A tyrosine on one of the target's helices is the most distinctive feature of this site: three different residues of the binder rest against it. The target is a DUF2299 domain-containing protein from Thermococcus, and the sequence shown may be only one domain of it. The binder is a nanobody, numbered straight along its chain rather than by an antibody scheme.

Target sequence: MAGTHETIEVIKGIIHILEQAKMPSGIHIENSRDVTVEGNILINCGIEVKNSEKVEVFANRVDDKTRGEVIELLYDLIALLKYQPRDRSKIKEVLSKIKQIAEPVYYALISVSTLKDIMGL
Starting nanobody: QVQLVESGGGLVQAGGSLRLSCGASGTYDILLSMGWYRQASGKQRELVASIIDEDVTRYADSVKGRFTISRDNAKNTVYLQMNSLKPEDTAVYYCKARFLGSDSFEDYWGQGTQVTVSS

The tyrosine is the target's Y75. In the starting model, the binder's I52, V56 and R58, all in CDR2, lie against it. Nearby, I78, A79 and L80 give the target a nonpolar surface, which the binder's L32 in CDR1 and L100 in CDR3 help to cover. Charge surrounds this patch. The target's E19, E72 and D76 are acidic and face the binder's R58 and R98, while its K82 pairs with the binder's D53. K90 and V94 lie under CDR3, and Y83 meets I30 of CDR1.

Every call about binding here is drawn from computed structures, and no experiment stands behind any of them. In each round, substitutions are made in the current lead, which is replaced only when a variant is predicted to do better.

Round 1. Is the pair R58->E and R98->Q harmful or helpful to the predicted complex with the target?

Result: Harmful, by a large margin, in the prediction. In the starting design, R58 forms salt bridges with the target's E19 and E72, and R98 forms one with D76. With both changed, the model finds no placement it can trust, so the new contacts can't be read. A likely reason is that both substitutions remove positive charge facing acidic residues. The round can't say which matters more, and the start remains the current lead.

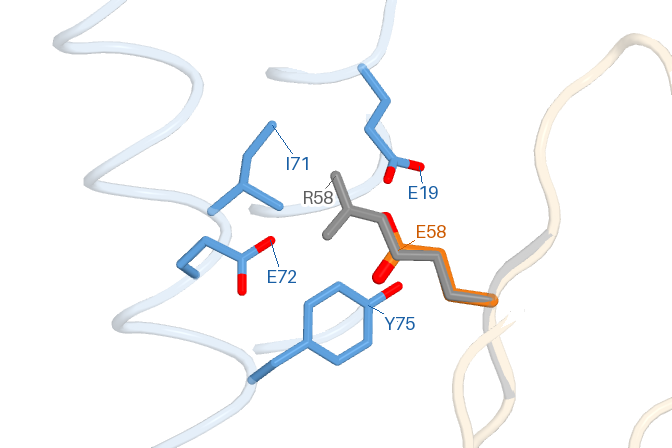
Close-up of R58->E near the target's E19, I71, E72 and Y75, with the variant laid onto the earlier pose; the old side chain is gray, the new one orange and the target's residues blue. In every panel, a dashed line is a polar contact in that particular model; only those that persist from model to model count as bonds in the text.

Round 2. Describe how the variant with R98->S and S102->T is predicted to bind the target compared with the current lead.

Result: It is expected to bind far more weakly. R98 again gives up its contact and salt bridge with the target's D76, and again no reliable pose emerges. S102 has no steady contact with the target to begin with. The lost charge at position 98 is the likelier cause, though the two substitutions aren't tested apart here. The lead is unchanged.

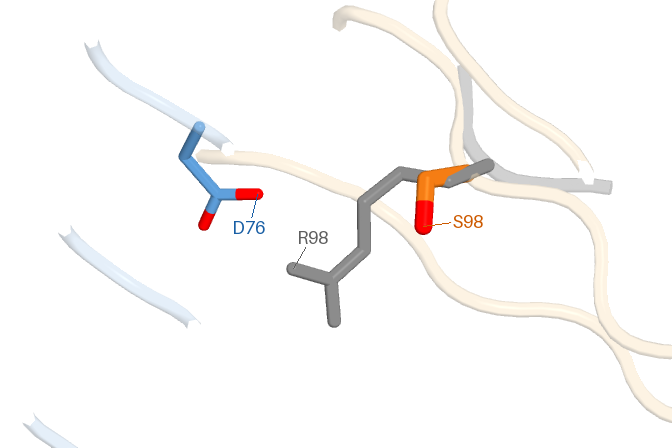
Close-up of R98->S beside the target's D76.

Round 3. Do S104->D and F105->A, made together, give this binder better predicted affinity for the target than the current lead has?

Result: Yes, better predicted affinity. S104, in CDR3, only grazes the target's K90, whereas D104 forms a salt bridge with K97. F105 lies against D76 and V94, and A105 keeps no more than a light touch on D76. Elsewhere, the binder's L32 now reaches L80, R98 also touches E72, and the backbone of G101 hydrogen-bonds to K90. The new charge pair may help, but the two substitutions share the credit. Both are carried forward.

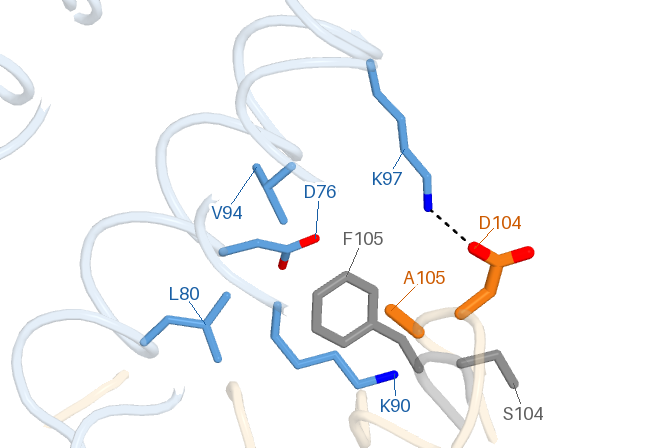
Close-up of S104->D and F105->A, with the target's D76, L80, K90, V94 and K97.

Round 4. Is G101->L harmful or helpful to the predicted complex?

Result: Neither; it is predicted to be roughly neutral. G101, in CDR3, offers a backbone hydrogen bond to the target's K90. L101 has no steady contact, and D104 loses its salt bridge with K97 as well. The contacts alone would suggest a weaker complex, so they don't explain the even result. G101 stays in the lead.

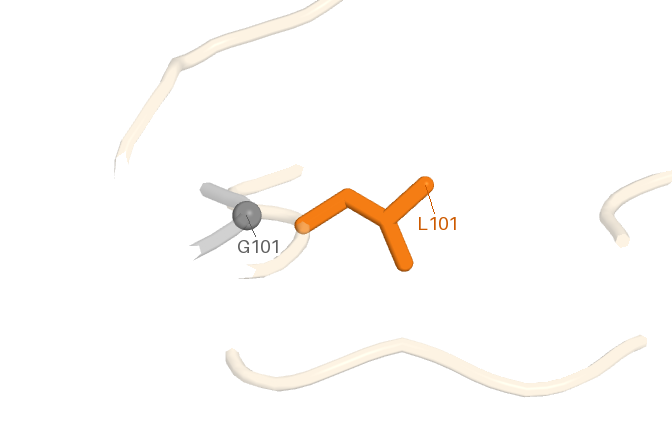
Close-up of G101->L, where no target residue is near enough to be drawn.

Round 5. Describe how the L100->W variant is predicted to bind compared with the current lead.

Result: It is predicted to bind more tightly. L100, in CDR3, touches the target's L80 and K90. W100 keeps both and adds E93 and V94, while the backbone hydrogen bond from G101 to K90 disappears. The larger aromatic side chain probably gains by covering more of the target. This substitution stands alone, so the predicted improvement belongs to it, and W100 joins the lead.

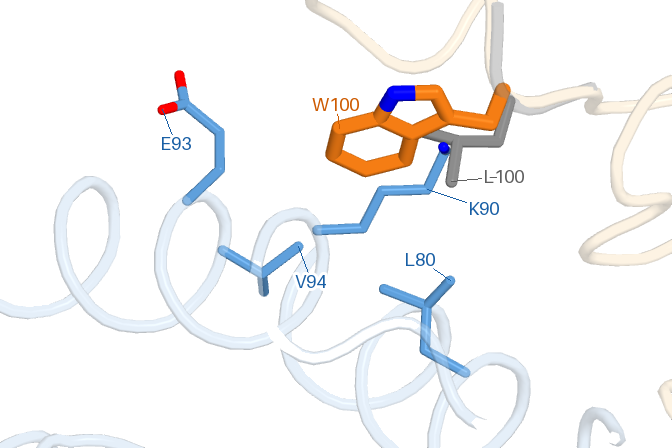
Close-up of L100->W with the target's L80, K90, E93 and V94.

Round 6. Do V56->T and D103->S together give better predicted affinity than the current lead has?

Result: No, about equal affinity is predicted. V56, in CDR2, rests against the target's Y75 and I78. T56 keeps both, adds K12 and forms a hydrogen bond to K82. In CDR3, position 103 only grazes E93, whether it is aspartate or serine. The extra contacts at T56 bring no visible gain, and the lead stays as it was.

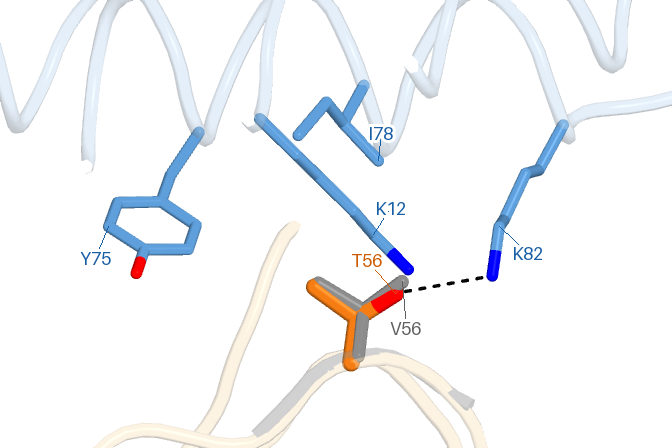
Close-up of V56->T with the target's K12, Y75, I78 and K82.

Round 7. Is V56->T, now on its own, harmful or helpful to the predicted complex?

Result: Neither; the prediction is again roughly neutral. T56 keeps its contact with the target's Y75 and its hydrogen bond to K82, but the contact with I78 is gone. Threonine is close to valine in size yet more polar, so a polar contact may be offsetting a nonpolar one. V56 remains in the lead.

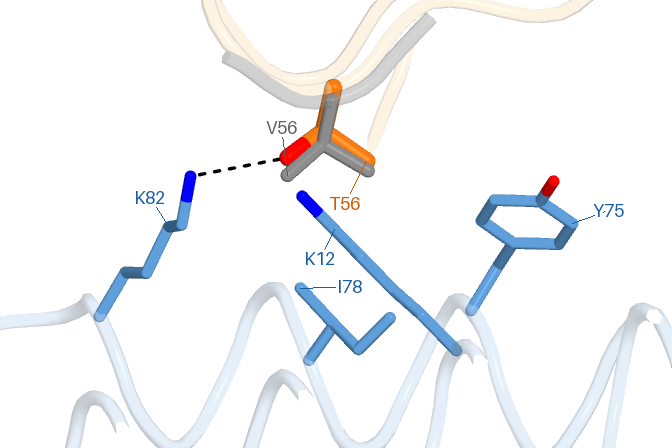
Close-up of V56->T alone, with the target's K12, Y75, I78 and K82.

Round 8. Describe how the variant with D55->W and D103->R is predicted to bind compared with the current lead.

Result: It is expected to bind much as the lead does. The backbone of D55, in CDR2, hydrogen-bonds to the target's K12, while W55 merely brushes that lysine. D103 has a light touch on E93, and R103 has no steady contact at all. Little was held at either position, which may be why little changes. Neither substitution is kept.

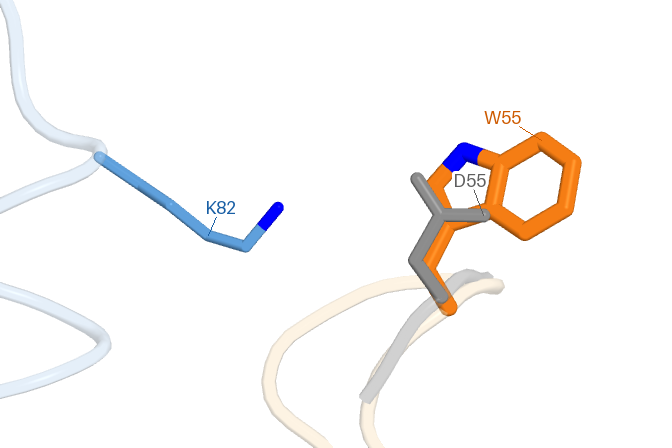
Close-up of D55->W near the target's K82.

Round 9. Does L32->K give this binder better predicted affinity than the current lead has?

Result: No, much poorer affinity is predicted. L32, in CDR1, lies against the target's A79 and L80, whereas K32 touches Y83 instead. There are gains, as D55 forms a salt bridge with K82 and W100 reaches D76. There are also losses: I30 leaves K90, R58 loses its salt bridge with E19, and R98 no longer rests against E72. A charged side chain probably suits this nonpolar patch badly. L32 stays.

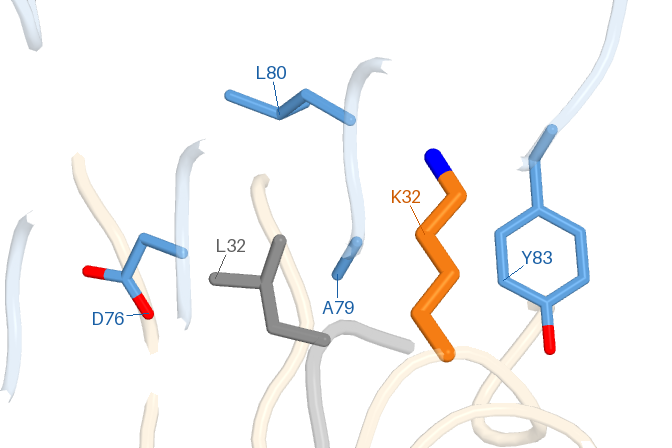
Close-up of L32->K with the target's D76, A79, L80 and Y83.

Round 10. Is the pair I52->V and V56->T harmful or helpful to the predicted complex?

Result: Neither; the pair is predicted to be roughly neutral. I52, in CDR2, touches the target's Y75, I78 and A79, and the smaller V52 keeps Y75 and A79. T56 holds Y75 and I78 and adds K12. Both side chains at position 52 are nonpolar, which may be why the trim is tolerated. The lead keeps I52 and V56.

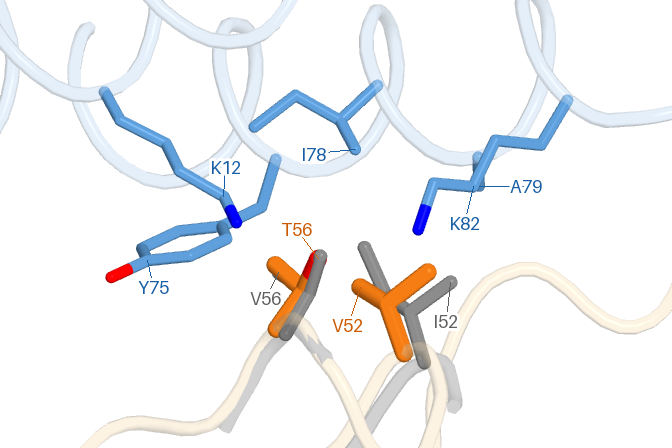
Close-up of I52->V and V56->T with the target's K12, Y75, I78, A79 and K82.

Round 11. Describe how the R98->P variant is predicted to bind compared with the current lead.

Result: It is predicted to bind far more weakly. In the current lead, R98 touches the target's E72 and D76 and forms salt bridges with both. P98 can form neither, and the model gives no dependable pose. Here the substitution is made alone, so the predicted loss is its own, most likely through the missing positive charge. R98 stays.

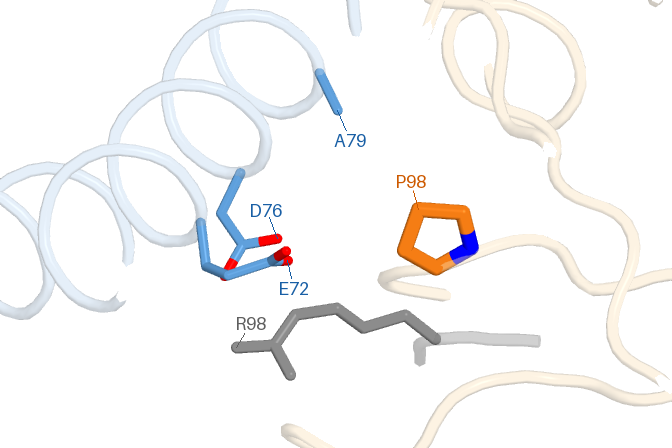
Close-up of R98->P with the target's E72, D76 and A79.

Round 12. Do I30->L and V56->T together give better predicted affinity than the current lead has?

Result: No, affinity is predicted to be about equal. I30, in CDR1, touches the target's L80, Y83 and K90, and L30 keeps the last two. T56 touches K12, Y75 and I78, with a hydrogen bond to K82 and a backbone one to Y75. The backbones of L31 and S50 add hydrogen bonds to Y83 and Y75, and S33 meets Y75. Why so many additions yield no gain isn't clear from the contacts. The lead holds.

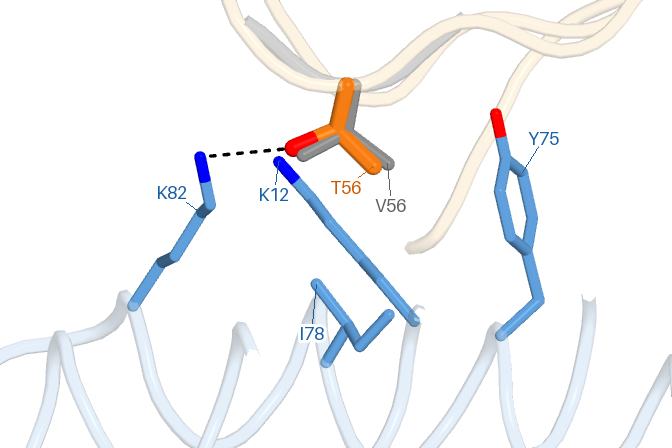
Close-up of V56->T with the target's K12, Y75, I78 and K82.

Round 13. Is the pair I30->L and W100->F harmful or helpful to the predicted complex?

Result: Neither; the prediction is roughly neutral. L30 again gives up the target's L80 but keeps Y83 and K90. F100 touches the same four residues as W100: L80, K90, E93 and V94. The backbone of L31 hydrogen-bonds to Y83, and L32 reaches D76. Phenylalanine is also a large aromatic, which may be enough at position 100. The lead is unchanged.

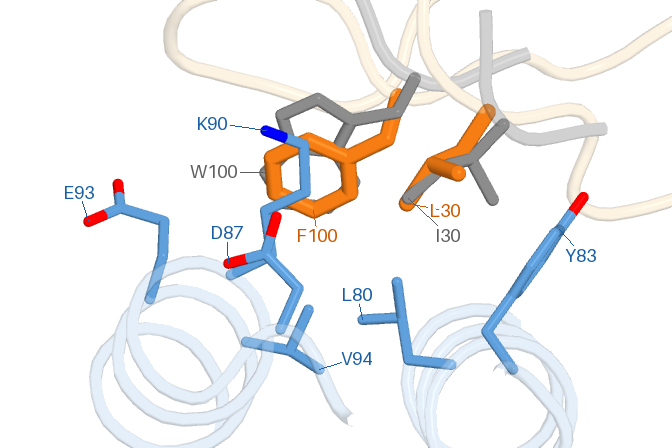
Close-up of I30->L and W100->F with the target's L80, Y83, D87, K90, E93 and V94.

Round 14. Describe how the variant with I52->R and W100->D is predicted to bind compared with the current lead.

Result: It is expected to bind far more weakly. I52 rests on the target's Y75, I78 and A79, and W100 covers L80, K90, E93 and V94. With both replaced, no believable pose remains. Each substitution puts a charge where a nonpolar side chain had been making contact, a probable cause of the loss, but the two can't be separated. Both are dropped.

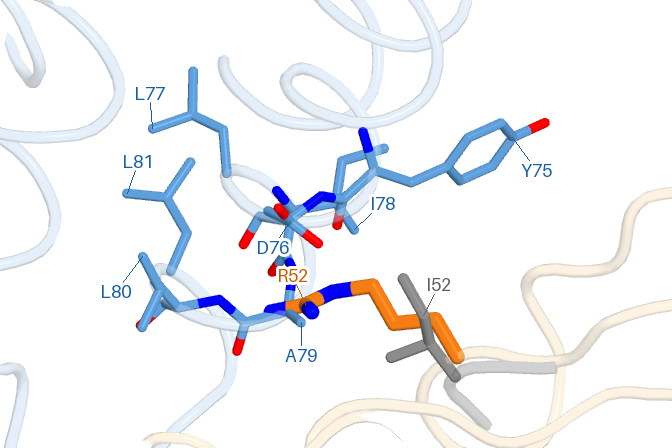
Close-up of I52->R, laid onto the earlier pose, with the target's Y75, D76, L77, I78, A79, L80 and L81.

Round 15. Do L32->D and R58->I together give better predicted affinity than the current lead has?

Result: No, much poorer affinity is predicted. D32 keeps the target's A79 but loses L80 and sits close to D76, which carries the same charge. I58 still touches Y75 but has no salt bridge with E19. V56 shifts from Y75 to K12, and W100 trades E93 for D76. D55 gains a salt bridge with K82. Unfavorable charge changes at both positions plausibly contribute, in unknown shares. The lead stands.

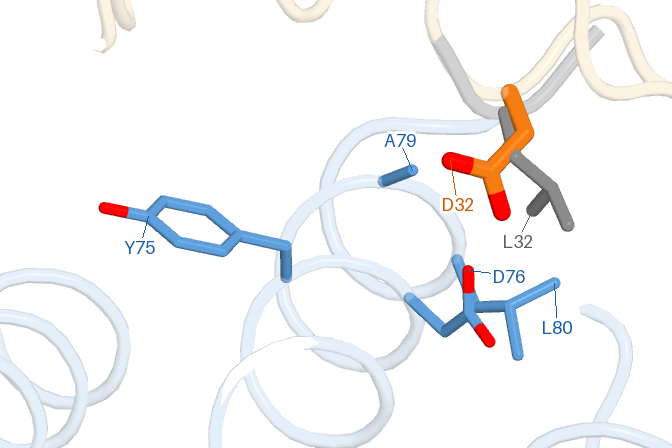
Close-up of L32->D with the target's Y75, D76, A79 and L80.

Round 16. Is R98->Y harmful or helpful to the predicted complex?

Result: Harmful, and again by a large margin, in the prediction. The salt bridges from R98 to the target's E72 and D76 can't be made by tyrosine, and no trustworthy pose appears. Y98 is large and aromatic, so bulk alone doesn't seem to replace the positive charge. R98 stays.

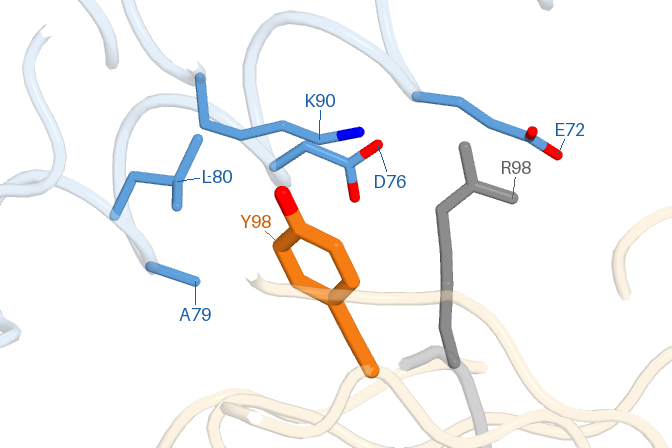
Close-up of R98->Y with the target's E72, D76, A79, L80 and K90.

Round 17. Describe how the variant with V56->T and W100->F is predicted to bind compared with the current lead.

Result: It is predicted to bind about as well. T56 touches the target's K12, Y75 and I78 and hydrogen-bonds to K82. F100 matches W100 contact for contact, and L32 also reaches D76. Both replacements preserve most of what was there, which fits an even outcome. Neither is adopted.

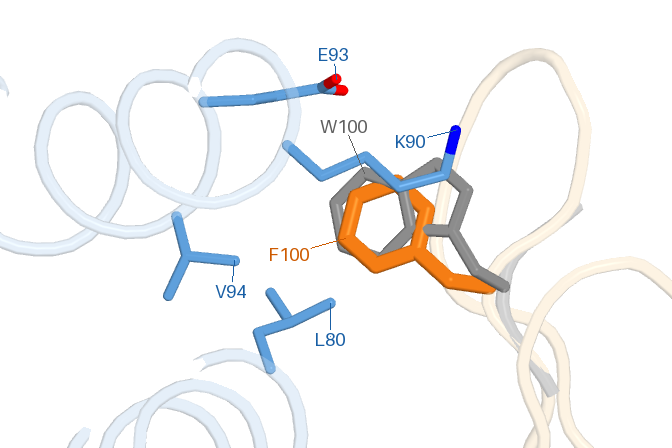
Close-up of W100->F with the target's L80, K90, E93 and V94.

Round 18. Do I52->V and F99->V together give better predicted affinity than the current lead has?

Result: Yes, better predicted affinity. Yet V52 keeps only the target's A79, losing Y75 and I78, and position 99, in CDR3, has no steady contact before or after. The contacts don't explain the gain, and the credit can't be divided. Both substitutions enter the lead.

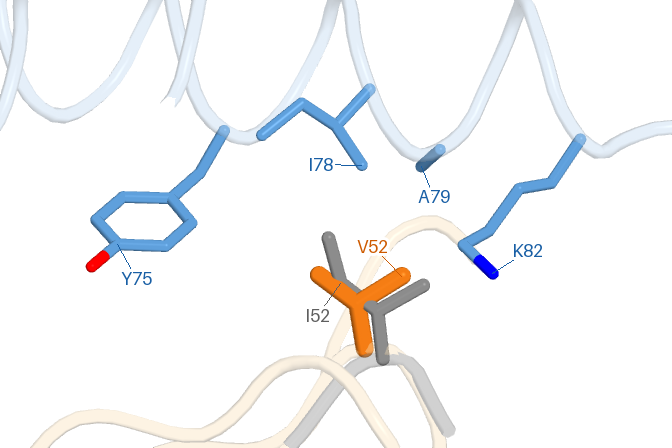
Close-up of I52->V with the target's Y75, I78, A79 and K82.

That lead is the best design overall. It carries S104->D, F105->A, L100->W, I52->V and F99->V, and is predicted to bind far better than the start.

Final nanobody: QVQLVESGGGLVQAGGSLRLSCGASGTYDILLSMGWYRQASGKQRELVASIVDEDVTRYADSVKGRFTISRDNAKNTVYLQMNSLKPEDTAVYYCKARVWGSDDAEDYWGQGTQVTVSS

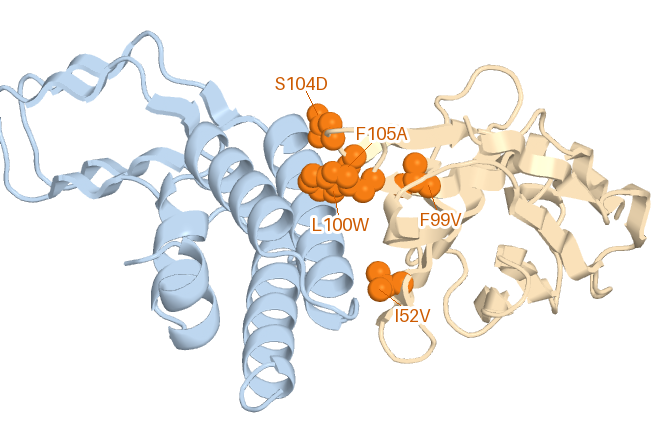
The whole final complex, with the target pale blue, the binder pale orange and the side chains that differ from the start shown as orange spheres.

What does this target want from a binder? The predictions favor, above all, an arginine at binder position 98, facing the target's E72 and D76. Proline and tyrosine each fail there alone, and glutamine and serine fail in company. At position 100 they favor a large aromatic: tryptophan improves on leucine, phenylalanine looks equivalent in pairs, and aspartate appears in a pair that fails badly.

Position 32 calls for a nonpolar side chain against A79 and L80. Lysine alone is costly, and aspartate fares badly alongside a change at 58. Position 52 also seems to want a nonpolar residue, with valine acceptable and arginine suspect. An arginine at 58, near E19 and Y75, looks worth keeping, although it is never tested alone. Aspartate at 104 can pair with K97, but its benefit isn't separated from that of alanine at 105.

Other positions are more forgiving. Valine or threonine serves at 56, and isoleucine or leucine at 30, the latter seen only in pairs. What the predictions advise against is removing positive charge that faces the target's acidic residues, or placing charge against its nonpolar patch. They also caution against counting contacts, since several variants gain some without any predicted benefit.